Mutational analysis of a nanobody designed against a Tautonia sigma 54 modulation protein

The starting design was a 124-residue nanobody (VHH) that could not be placed on its target with any confidence. The target was the sigma 54 modulation protein / S30EA ribosomal protein from Tautonia, possibly a single domain of it. All structures and changes in binding reported here were predicted by computation, not measured.

Target sequence: MQLEIRHDRTPLDAKARDHIERRLGFALDRFSRRIDRVTVFLSDQNGPRGGQDLRCRVVVNLPAAEPVVVDATEAGLAPAIDRAAHRARHAVGSLLGRRRSYRPPD

Starting design: QVQLQESGGGLVQAGGSLRLSCAASGRIFSNVIMGWFRQAPGKEREFVATVRFSNNFIVYADFVKGRFTLSRDNAKNMVYLQMNSLKPEDTAVYYCGANQRSGSLSNPSAFDYWGQGTQVTVSS

Co-folded model of the target and the binder:
């Protein structure tokens, strides 16, 4: 499993990069043999300081399936990453047929 | 207590390829993070690609854009960087680095061990 972080006009300091690496790594580790590449796109919806809304898009490329694409927009970078990582785990799990462990009957 | 030795640098034309190698010796932990950084004249050392050995988790810098591939040899504590579609902007000294005390994959300040560097020069 490979991770690439791309950012457009959003400053990416070492602390933010460490956070993305940890959260995406933890979220997707159990699928790592089935994932080719994970690309994280960061963008500021409101300005160069991170503003009110920061968008985190996660694209998960799998060798045998269509890419999984998830988004999260939050008031801060850390919560945007956290939500996007959670959504990526859910979406990859559903794609790979983890419905029995991921979604209880409702 | 970790020694790193790079090899594979050189002069190549734009669009060409090079393969860098890094051998680690000494007291290597199973959770070591190893990989590549680069430094062009007048610039700070920048992250290129690293791997955590315990789970084979690889991270790449944005500028790589699929042109470089990091790989490792589990048996030999070796890390490789296959560099394809090289551009003049890739000209730099490439350093192998190792981090055994933190979980950081890309922060140069977290890497305690460094090789002496290998020059990569990409001509037009």
């Amino acid at each position: 499993m490979q991770l690439e972080i791309r950012h457009d006009r959003t400053p990416l300091d070492a602390k933010a990069r460490d956070h993305i690496e940890r959260r995406l790594g933890f979220a997707l580790d159990r699928f790592s043999r089935r994932i080719d590449r994970v690309t994280v796109f960061l963008s500021d919806q409101n300005g160069p300081r991170g503003g009110q809304d920061l968008r985190c898009r996660v694209v998960v490329n799998l060798p045998a399936a269509e890419p999984v694409v998830v988004d999260a927009t939050e008031a801060g970078l850390a919560p945007a990453i956290d939500r996007a990582a959670h959504r990526a785990r859910h979406a990859v799990g559903s794609l790979l047929g983890r419905r029995r462990s991921y979604r209880p009957p409702d | 207590q970790v020694q790193l030795q790079e090899s594979g640098g050189g002069l190549v034309q734009a669009g060409g390829s090079l393969r860098l190698s890094c051998a680690a010796s000494g007291r290597i932990f199973s959770n070591v993070i190893m990989g590549w950084f680069r430094q062009a004249p007048g610039k700070e050392r920048e992250f290129v690609a690293t791997v955590r050995f315990s789970n084979n988790f690889i991270v790449y810098a944005d500028f790589v854009k699929g042109r470089f591939t990091l790989s490792r040899d589990n048996a030999k504590n070796m890390v490789y960087l296959q560099m394809n579609s090289l551009k003049p902007e890739d000209t730099a000294v490439y350093y192998c680095g190792a981090n055994q005390r933190s979980g950081s994959l890309s922060n140069p300040s977290a890497f305690d061990y460094w090789g002496q560097g290998t020059q990569v020069t990409v001509s037009s």

Residues are numbered sequentially along each chain, not by an antibody scheme. Every mutation was made in the binder, on the best design so far, termed the current lead.

1. I58W in CDR2, together with G103E in CDR3, left the ranking about the same. W58 formed backbone-to-backbone hydrogen bonds with target M1 and L3 and lay against target Q2, while E103 found no lasting partner. Such bonds are typical of paired β-strands and need no particular side chain. The starting design remained the current lead.

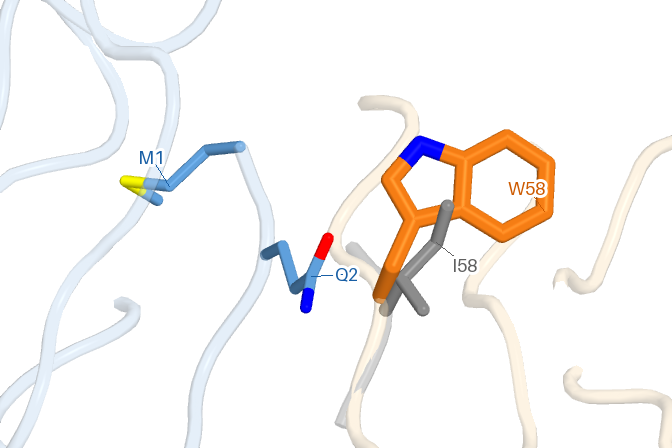
I58W beside target M1 and Q2, with the old side chain in gray, the new one in orange and target residues in blue. Only one of the repeated predictions is pictured each time, with dashes for its possible hydrogen bonds; the text counts only contacts that most of the models share.

2. L105D in CDR3 was disfavored by the calculation. It exchanged a hydrophobic side chain for a short, negatively charged one. Neither this design nor its parent had a well-defined position on the target, so contacts could not explain the result.

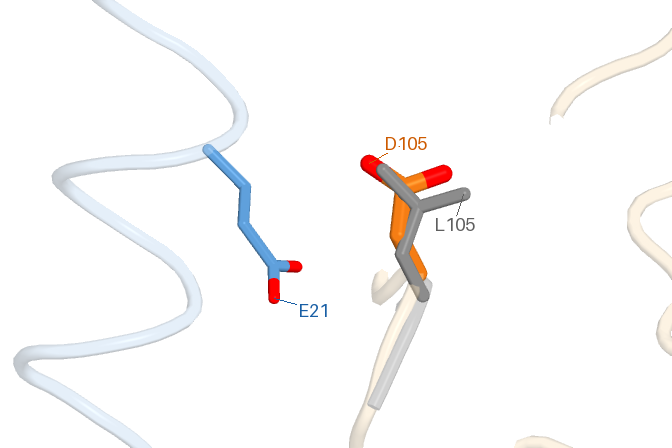
L105D shown with target E21.

3. F57Y in CDR2 produced a large predicted gain. The previously unplaced binder now set Y57 against target strand residues M1 and L3 and helix residues E21 and G25, with hydrogen bonds to the backbone of the latter two. Since tyrosine differs from phenylalanine only by a hydroxyl, that group probably anchored the ring between strand and helix. This design became the current lead.

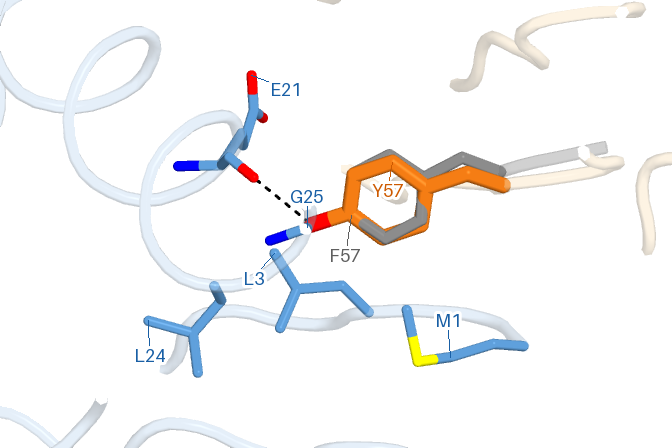
F57Y among target M1, L3, E21, L24 and G25.

4. N55S in CDR2 with S104G in CDR3 ranked far worse. In the current lead, N55 hydrogen-bonded to target D29 and S104 to target D18, toward opposite ends of the helix; the mutant had no reliable placement. Shortening one side chain and removing the other may have loosened these attachments, although the two effects could not be separated.

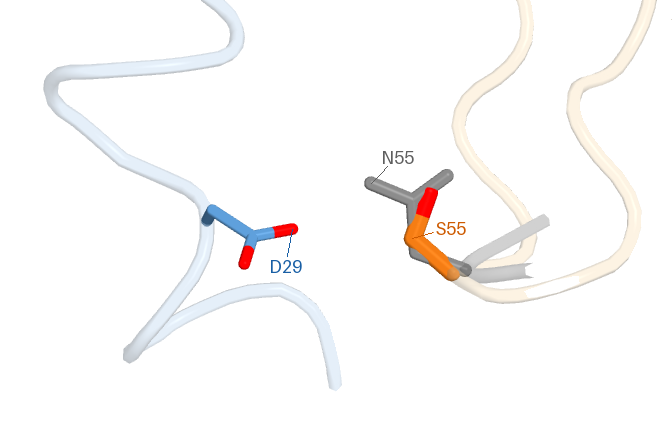
N55S next to target D29.

5. With I58V and S104P, the modelled interaction got weaker. V58 preserved the backbone bonds to target M1 and L3 and the contact with Q2. P104, lacking serine's hydroxyl, only rested against target D18. The backbone hydrogen bond of binder L105 moved from target D18 to E21, and binder F47 lost contact with target R17. These changes suggested an effect of proline on the loop, without excluding one from valine.

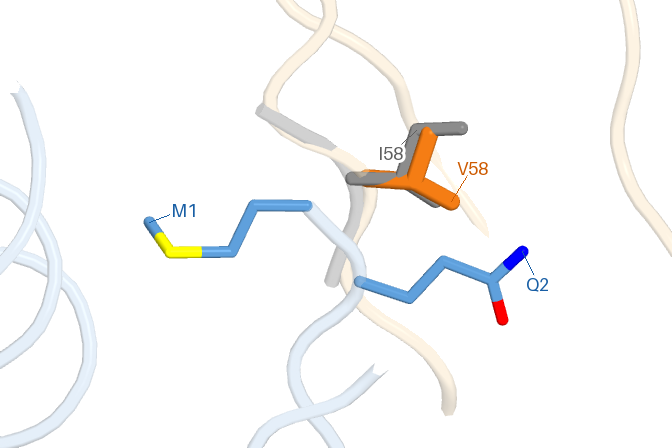
I58V alongside target M1 and Q2.

6. N55R, paired with S106Q in CDR3, was strongly disfavored. N55 and S106 had hydrogen-bonded to target D29 and E21, respectively, and the new design could not be positioned with confidence. Both replacements can donate hydrogen bonds to carboxylates, so excess length at one or both sites was a plausible cause.

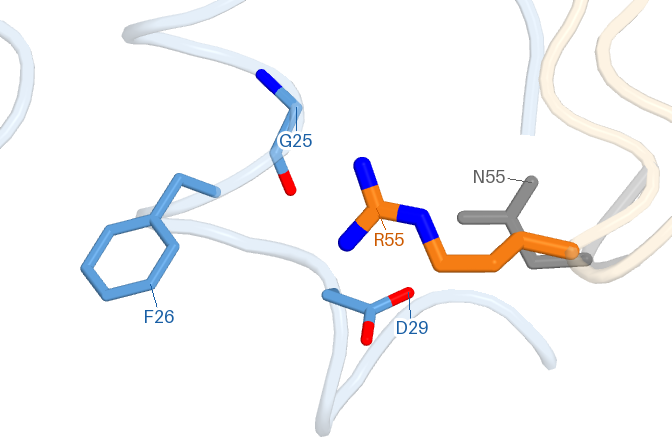
N55R laid onto the earlier design's pose, with target G25, F26 and D29.

7. I58N and V59F, neighbors in CDR2, gave a large predicted loss. I58 had paired with the target strand while V59 sat against target L3 and E21; afterward, no dependable arrangement emerged. Phenylalanine may have crowded that space, and asparagine is less suited to a β-strand than isoleucine.

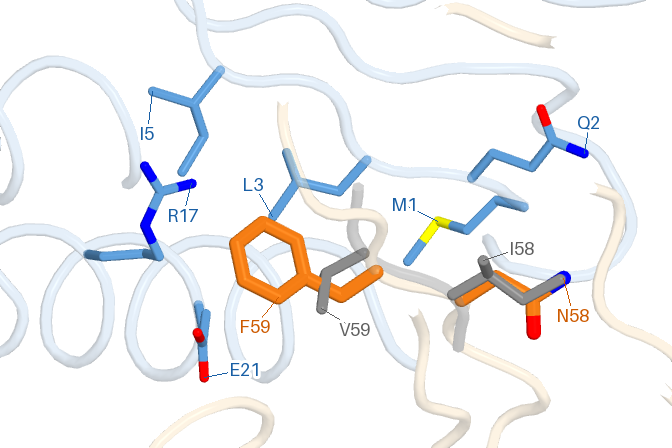
V59F and I58N with target M1, Q2, L3, I5, R17 and E21.

8. I58Y with S104H was favored by the calculation. Y58 retained the strand pairing and the contact with target Q2. H104 kept a hydrogen bond to target D18 and added packing against target D18 and R22, suggesting that its ring covered more of the helix. Binder N56 gained a backbone bond with target M1, and binder D62 a hydrogen bond to target H7. The backbone of binder Y60 switched from target L3 to R17, while that of binder L105 released target D18. Neither mutation could be credited alone, and both entered the current lead.

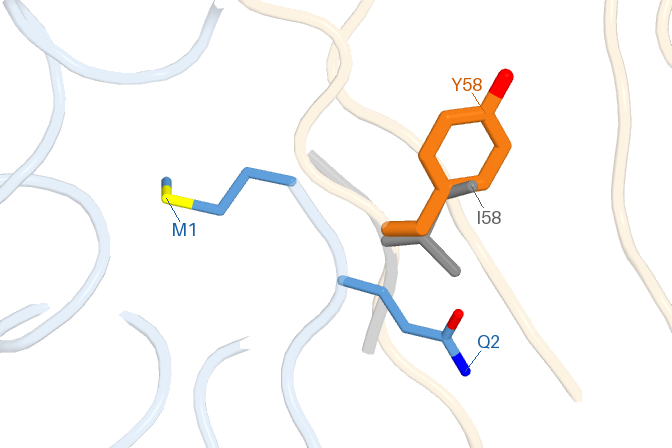
I58Y near target M1 and Q2.

9. Y57V and Y58R made the modelled interaction much weaker. The two tyrosines had contacted the target helix and strand, and without them the binder's position became uncertain. Valine presumably could not bridge target L3 and G25, and it has no hydroxyl for the helix backbone, though arginine may also have contributed.

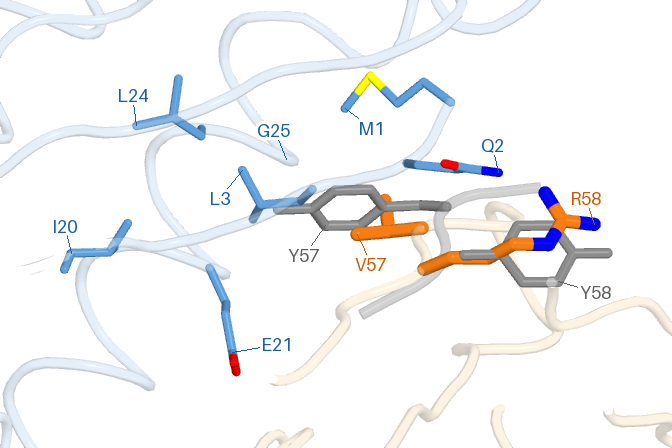
Y57V and Y58R amid target M1, Q2, L3, E21, L24 and G25.

10. G103A made no appreciable difference to the ranking. Glycine and alanine alike only grazed target R22, consistent with a peripheral site that had room for a methyl group but little use for it. The current lead was retained.

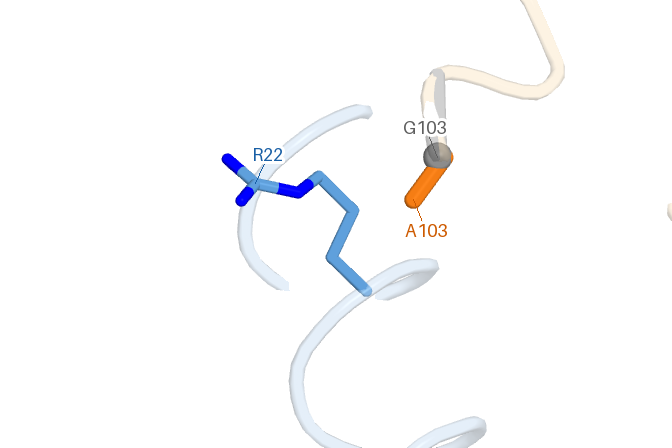
G103A shown with target R22.

11. N55S with Y58F was about neutral in the calculation. S55 still hydrogen-bonded to target D29 and added a backbone bond to target S32, while binder R52 gained a salt bridge with target D29. F58 kept the strand pairing but lost contact with target Q2. These changes may have offset one another, and neither mutation was kept. The tolerance of serine here pointed toward S104G as the problem in design 4, albeit on a different background.

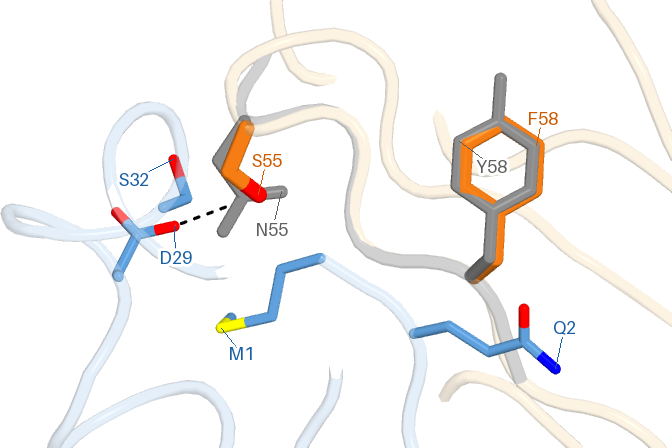
Y58F and N55S with target M1, Q2, D29 and S32.

12. Y57F and Y58I, both reversions to the starting residues, ranked far worse. F57 still touched target M1, L3 and G25 but lost its packing against E21 and both hydrogen bonds to the helix backbone. I58 made the same contacts as tyrosine, although binder D62 lost its bond to target H7. Read alongside design 3, the missing hydroxyl at position 57 was the likeliest main cause.

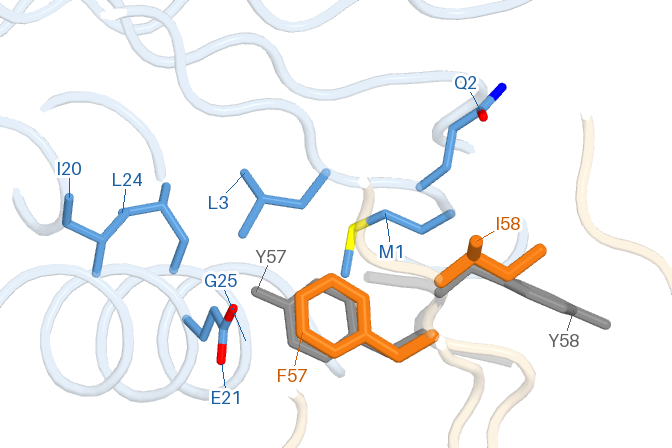
Y57F and Y58I among target M1, Q2, L3, E21, L24 and G25.

13. G103A combined with L105Y yielded a predicted gain. A103 again only brushed target R22, and Y105 lay against target E21 as leucine had. Because G103A alone had been neutral, the gain most likely came from L105Y. A broad ring with a polar tip may suit the glutamate better, but the unchanged contacts did not establish a reason. Both mutations were carried into the current lead.

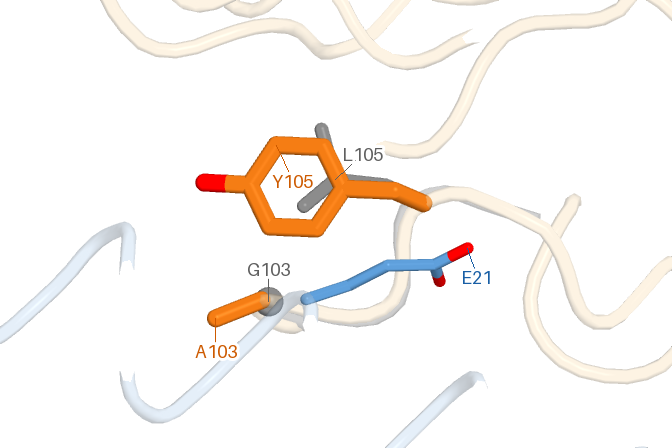
L105Y and G103A shown with target E21.

14. Y58I with V59I was expected to hurt binding. I58 maintained the backbone bonds to target M1 and L3 but no longer touched Q2, while I59 met target L3 and E21 just as valine had. Either reduced packing at position 58 or added bulk at 59 could have been responsible.

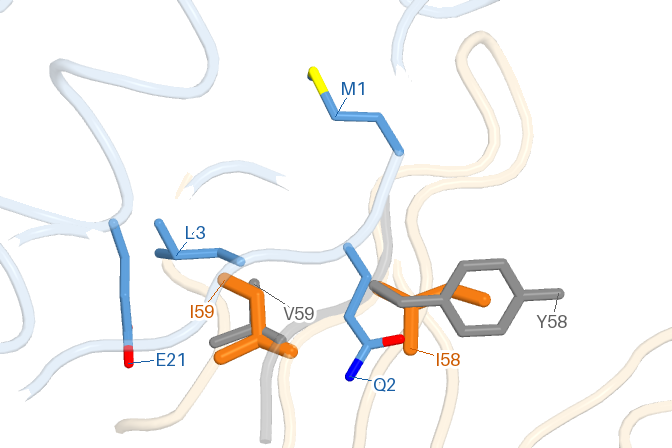
Y58I and V59I beside target M1, Q2, L3 and E21.

15. N55K and Y57N were heavily disfavored. N55 had bonded to target D29 and Y57 had spanned strand and helix, whereas the mutant lacked a credible binding geometry. Asparagine can hydrogen-bond but probably could not replace the ring's reach and surface. Any attraction between lysine and target D29 was evidently insufficient.

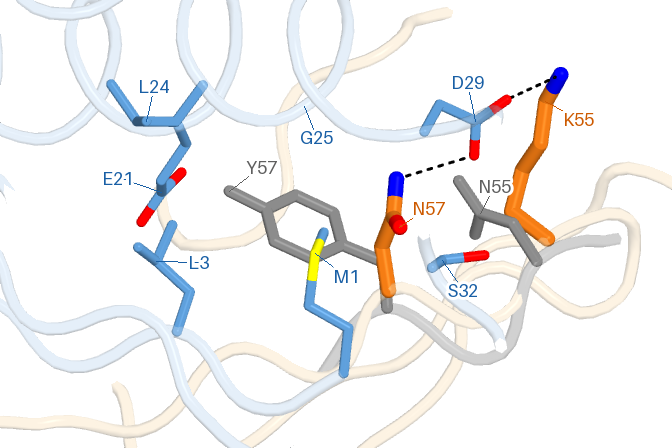
Y57N and N55K with target M1, L3, E21, G25, D29 and S32.

16. H104D alone caused a large predicted loss. Histidine had hydrogen-bonded to target D18 and leaned against D18 and R22; with aspartate, the binder's placement was unresolved. A carboxylate here would probably repel target D18, while also giving up the ring's packing and its ability to donate a hydrogen bond.

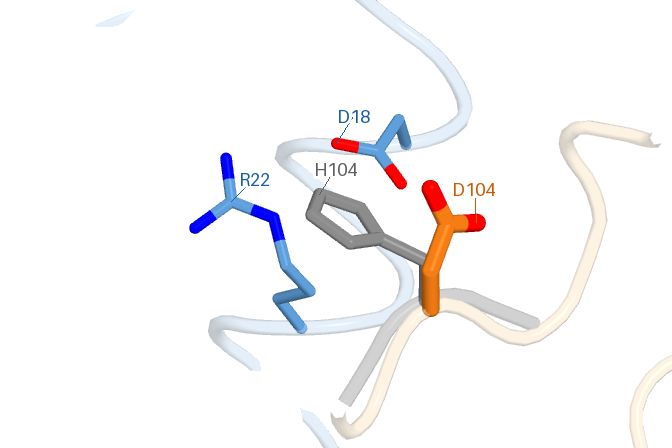
H104D superimposed on the earlier design's pose, with target D18 and R22.

17. Y58R with S106N ranked far below the current lead. Y58 had paired with the target strand and S106 had bonded to target E21, but no trustworthy complex was obtained for the mutant. Both designs containing R58 had fared badly, yet each carried a second mutation, so the effect of arginine remained uncertain.

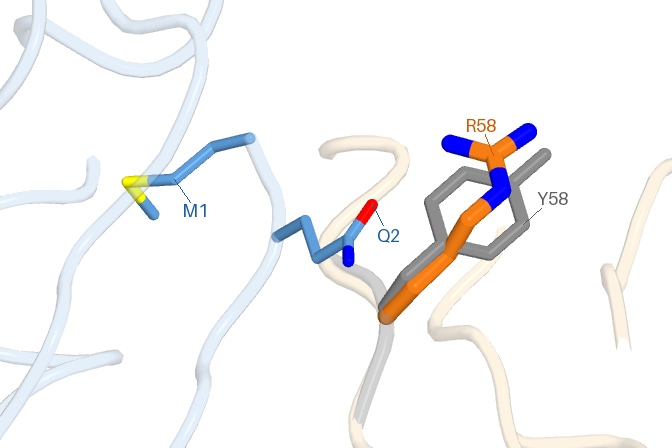
Y58R laid onto the earlier design's pose, beside target M1 and Q2.

18. S106P greatly weakened the modelled interaction. Serine had hydrogen-bonded to target E21, and its replacement left the binder without a settled position. Proline has neither a hydroxyl nor a backbone NH to offer a carboxylate, and its rigid ring may also have distorted CDR3.

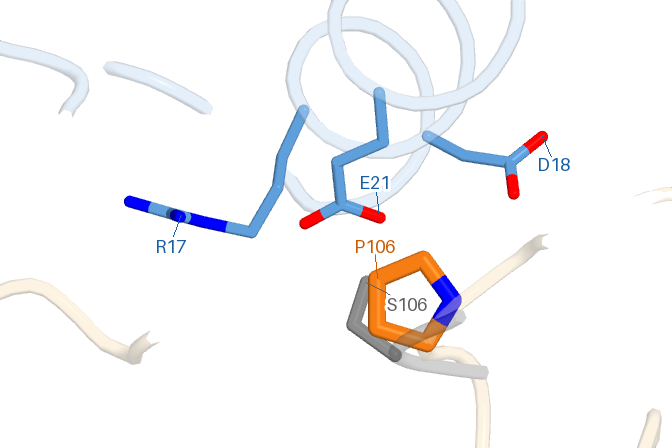
S106P superimposed on the earlier design's pose, with target R17, D18 and E21.

19. Y57W was expected to hurt binding substantially. Tryptophan kept contact with target M1, L3 and G25 and reached L24 and V38 as well. However, it gave up the packing against target E21 and the hydrogen bonds to the backbone of E21 and G25. The extra hydrophobic contact apparently could not compensate for tyrosine's polar anchor.

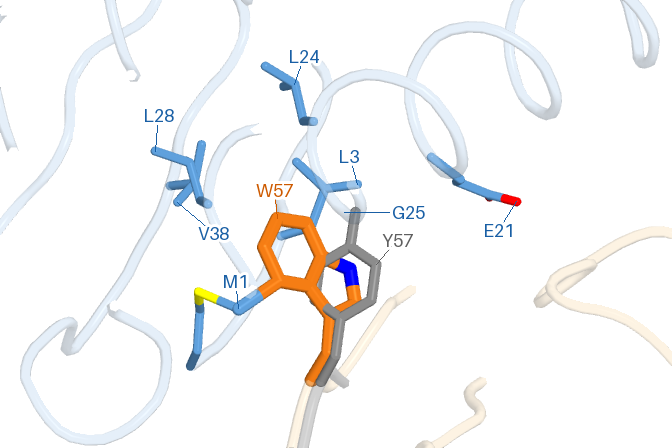
Y57W among target M1, L3, E21, L24, G25, L28 and V38.

Design 13 was the best overall. It carried F57Y, I58Y, G103A, S104H and L105Y, ranked far better than the starting design, and had a confidently predicted interface.

Final design: QVQLQESGGGLVQAGGSLRLSCAASGRIFSNVIMGWFRQAPGKEREFVATVRFSNNYYVYADFVKGRFTLSRDNAKNMVYLQMNSLKPEDTAVYYCGANQRSAHYSNPSAFDYWGQGTQVTVSS

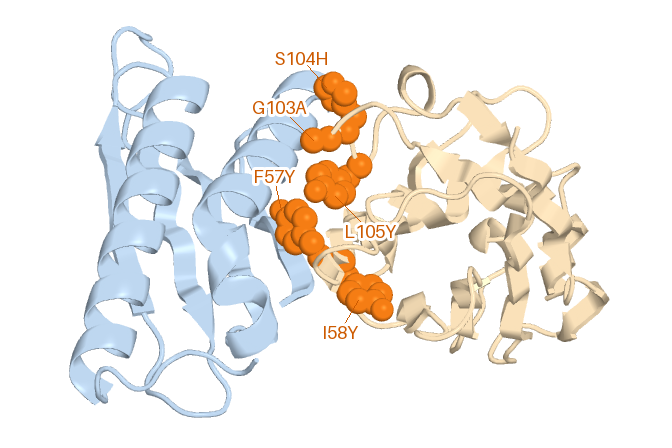
The whole final complex, with the target in pale blue, the binder in pale orange and side chains that differ from the start as orange spheres.

Overall, the predictions favored a binder that paired CDR2 with the target's N-terminal strand while holding the adjacent helix. The clearest preference was for tyrosine at binder position 57, whose ring lay against target M1, L3, E21 and G25 and whose hydroxyl could reach the helix backbone. Binder N56 and Y58 supplied the backbone pairing, with phenylalanine tolerated at 58 alongside N55S, and the compact V59 fitted against target L3 and E21. In the final framework, Y60 contacted target Q2, and D62 formed a hydrogen bond to target H7 and a salt bridge with target R17, though neither position was varied.

Along the helix, the calculation favored hydrogen-bond donors of modest size opposite the acidic residues: asparagine or serine at binder position 55 for target D29, serine at 106 for target E21, and histidine at 104, introduced together with Y58, for target D18. Tyrosine was preferred at binder position 105, while 103 accepted glycine or alanine. The predictions argued against replacing Y57, even with another aromatic residue, against aspartate at 104 or 105, and against proline at 106. Long basic side chains at 55 or 58 and larger residues at 59 also appeared unpromising, although they were examined only in combination with other mutations.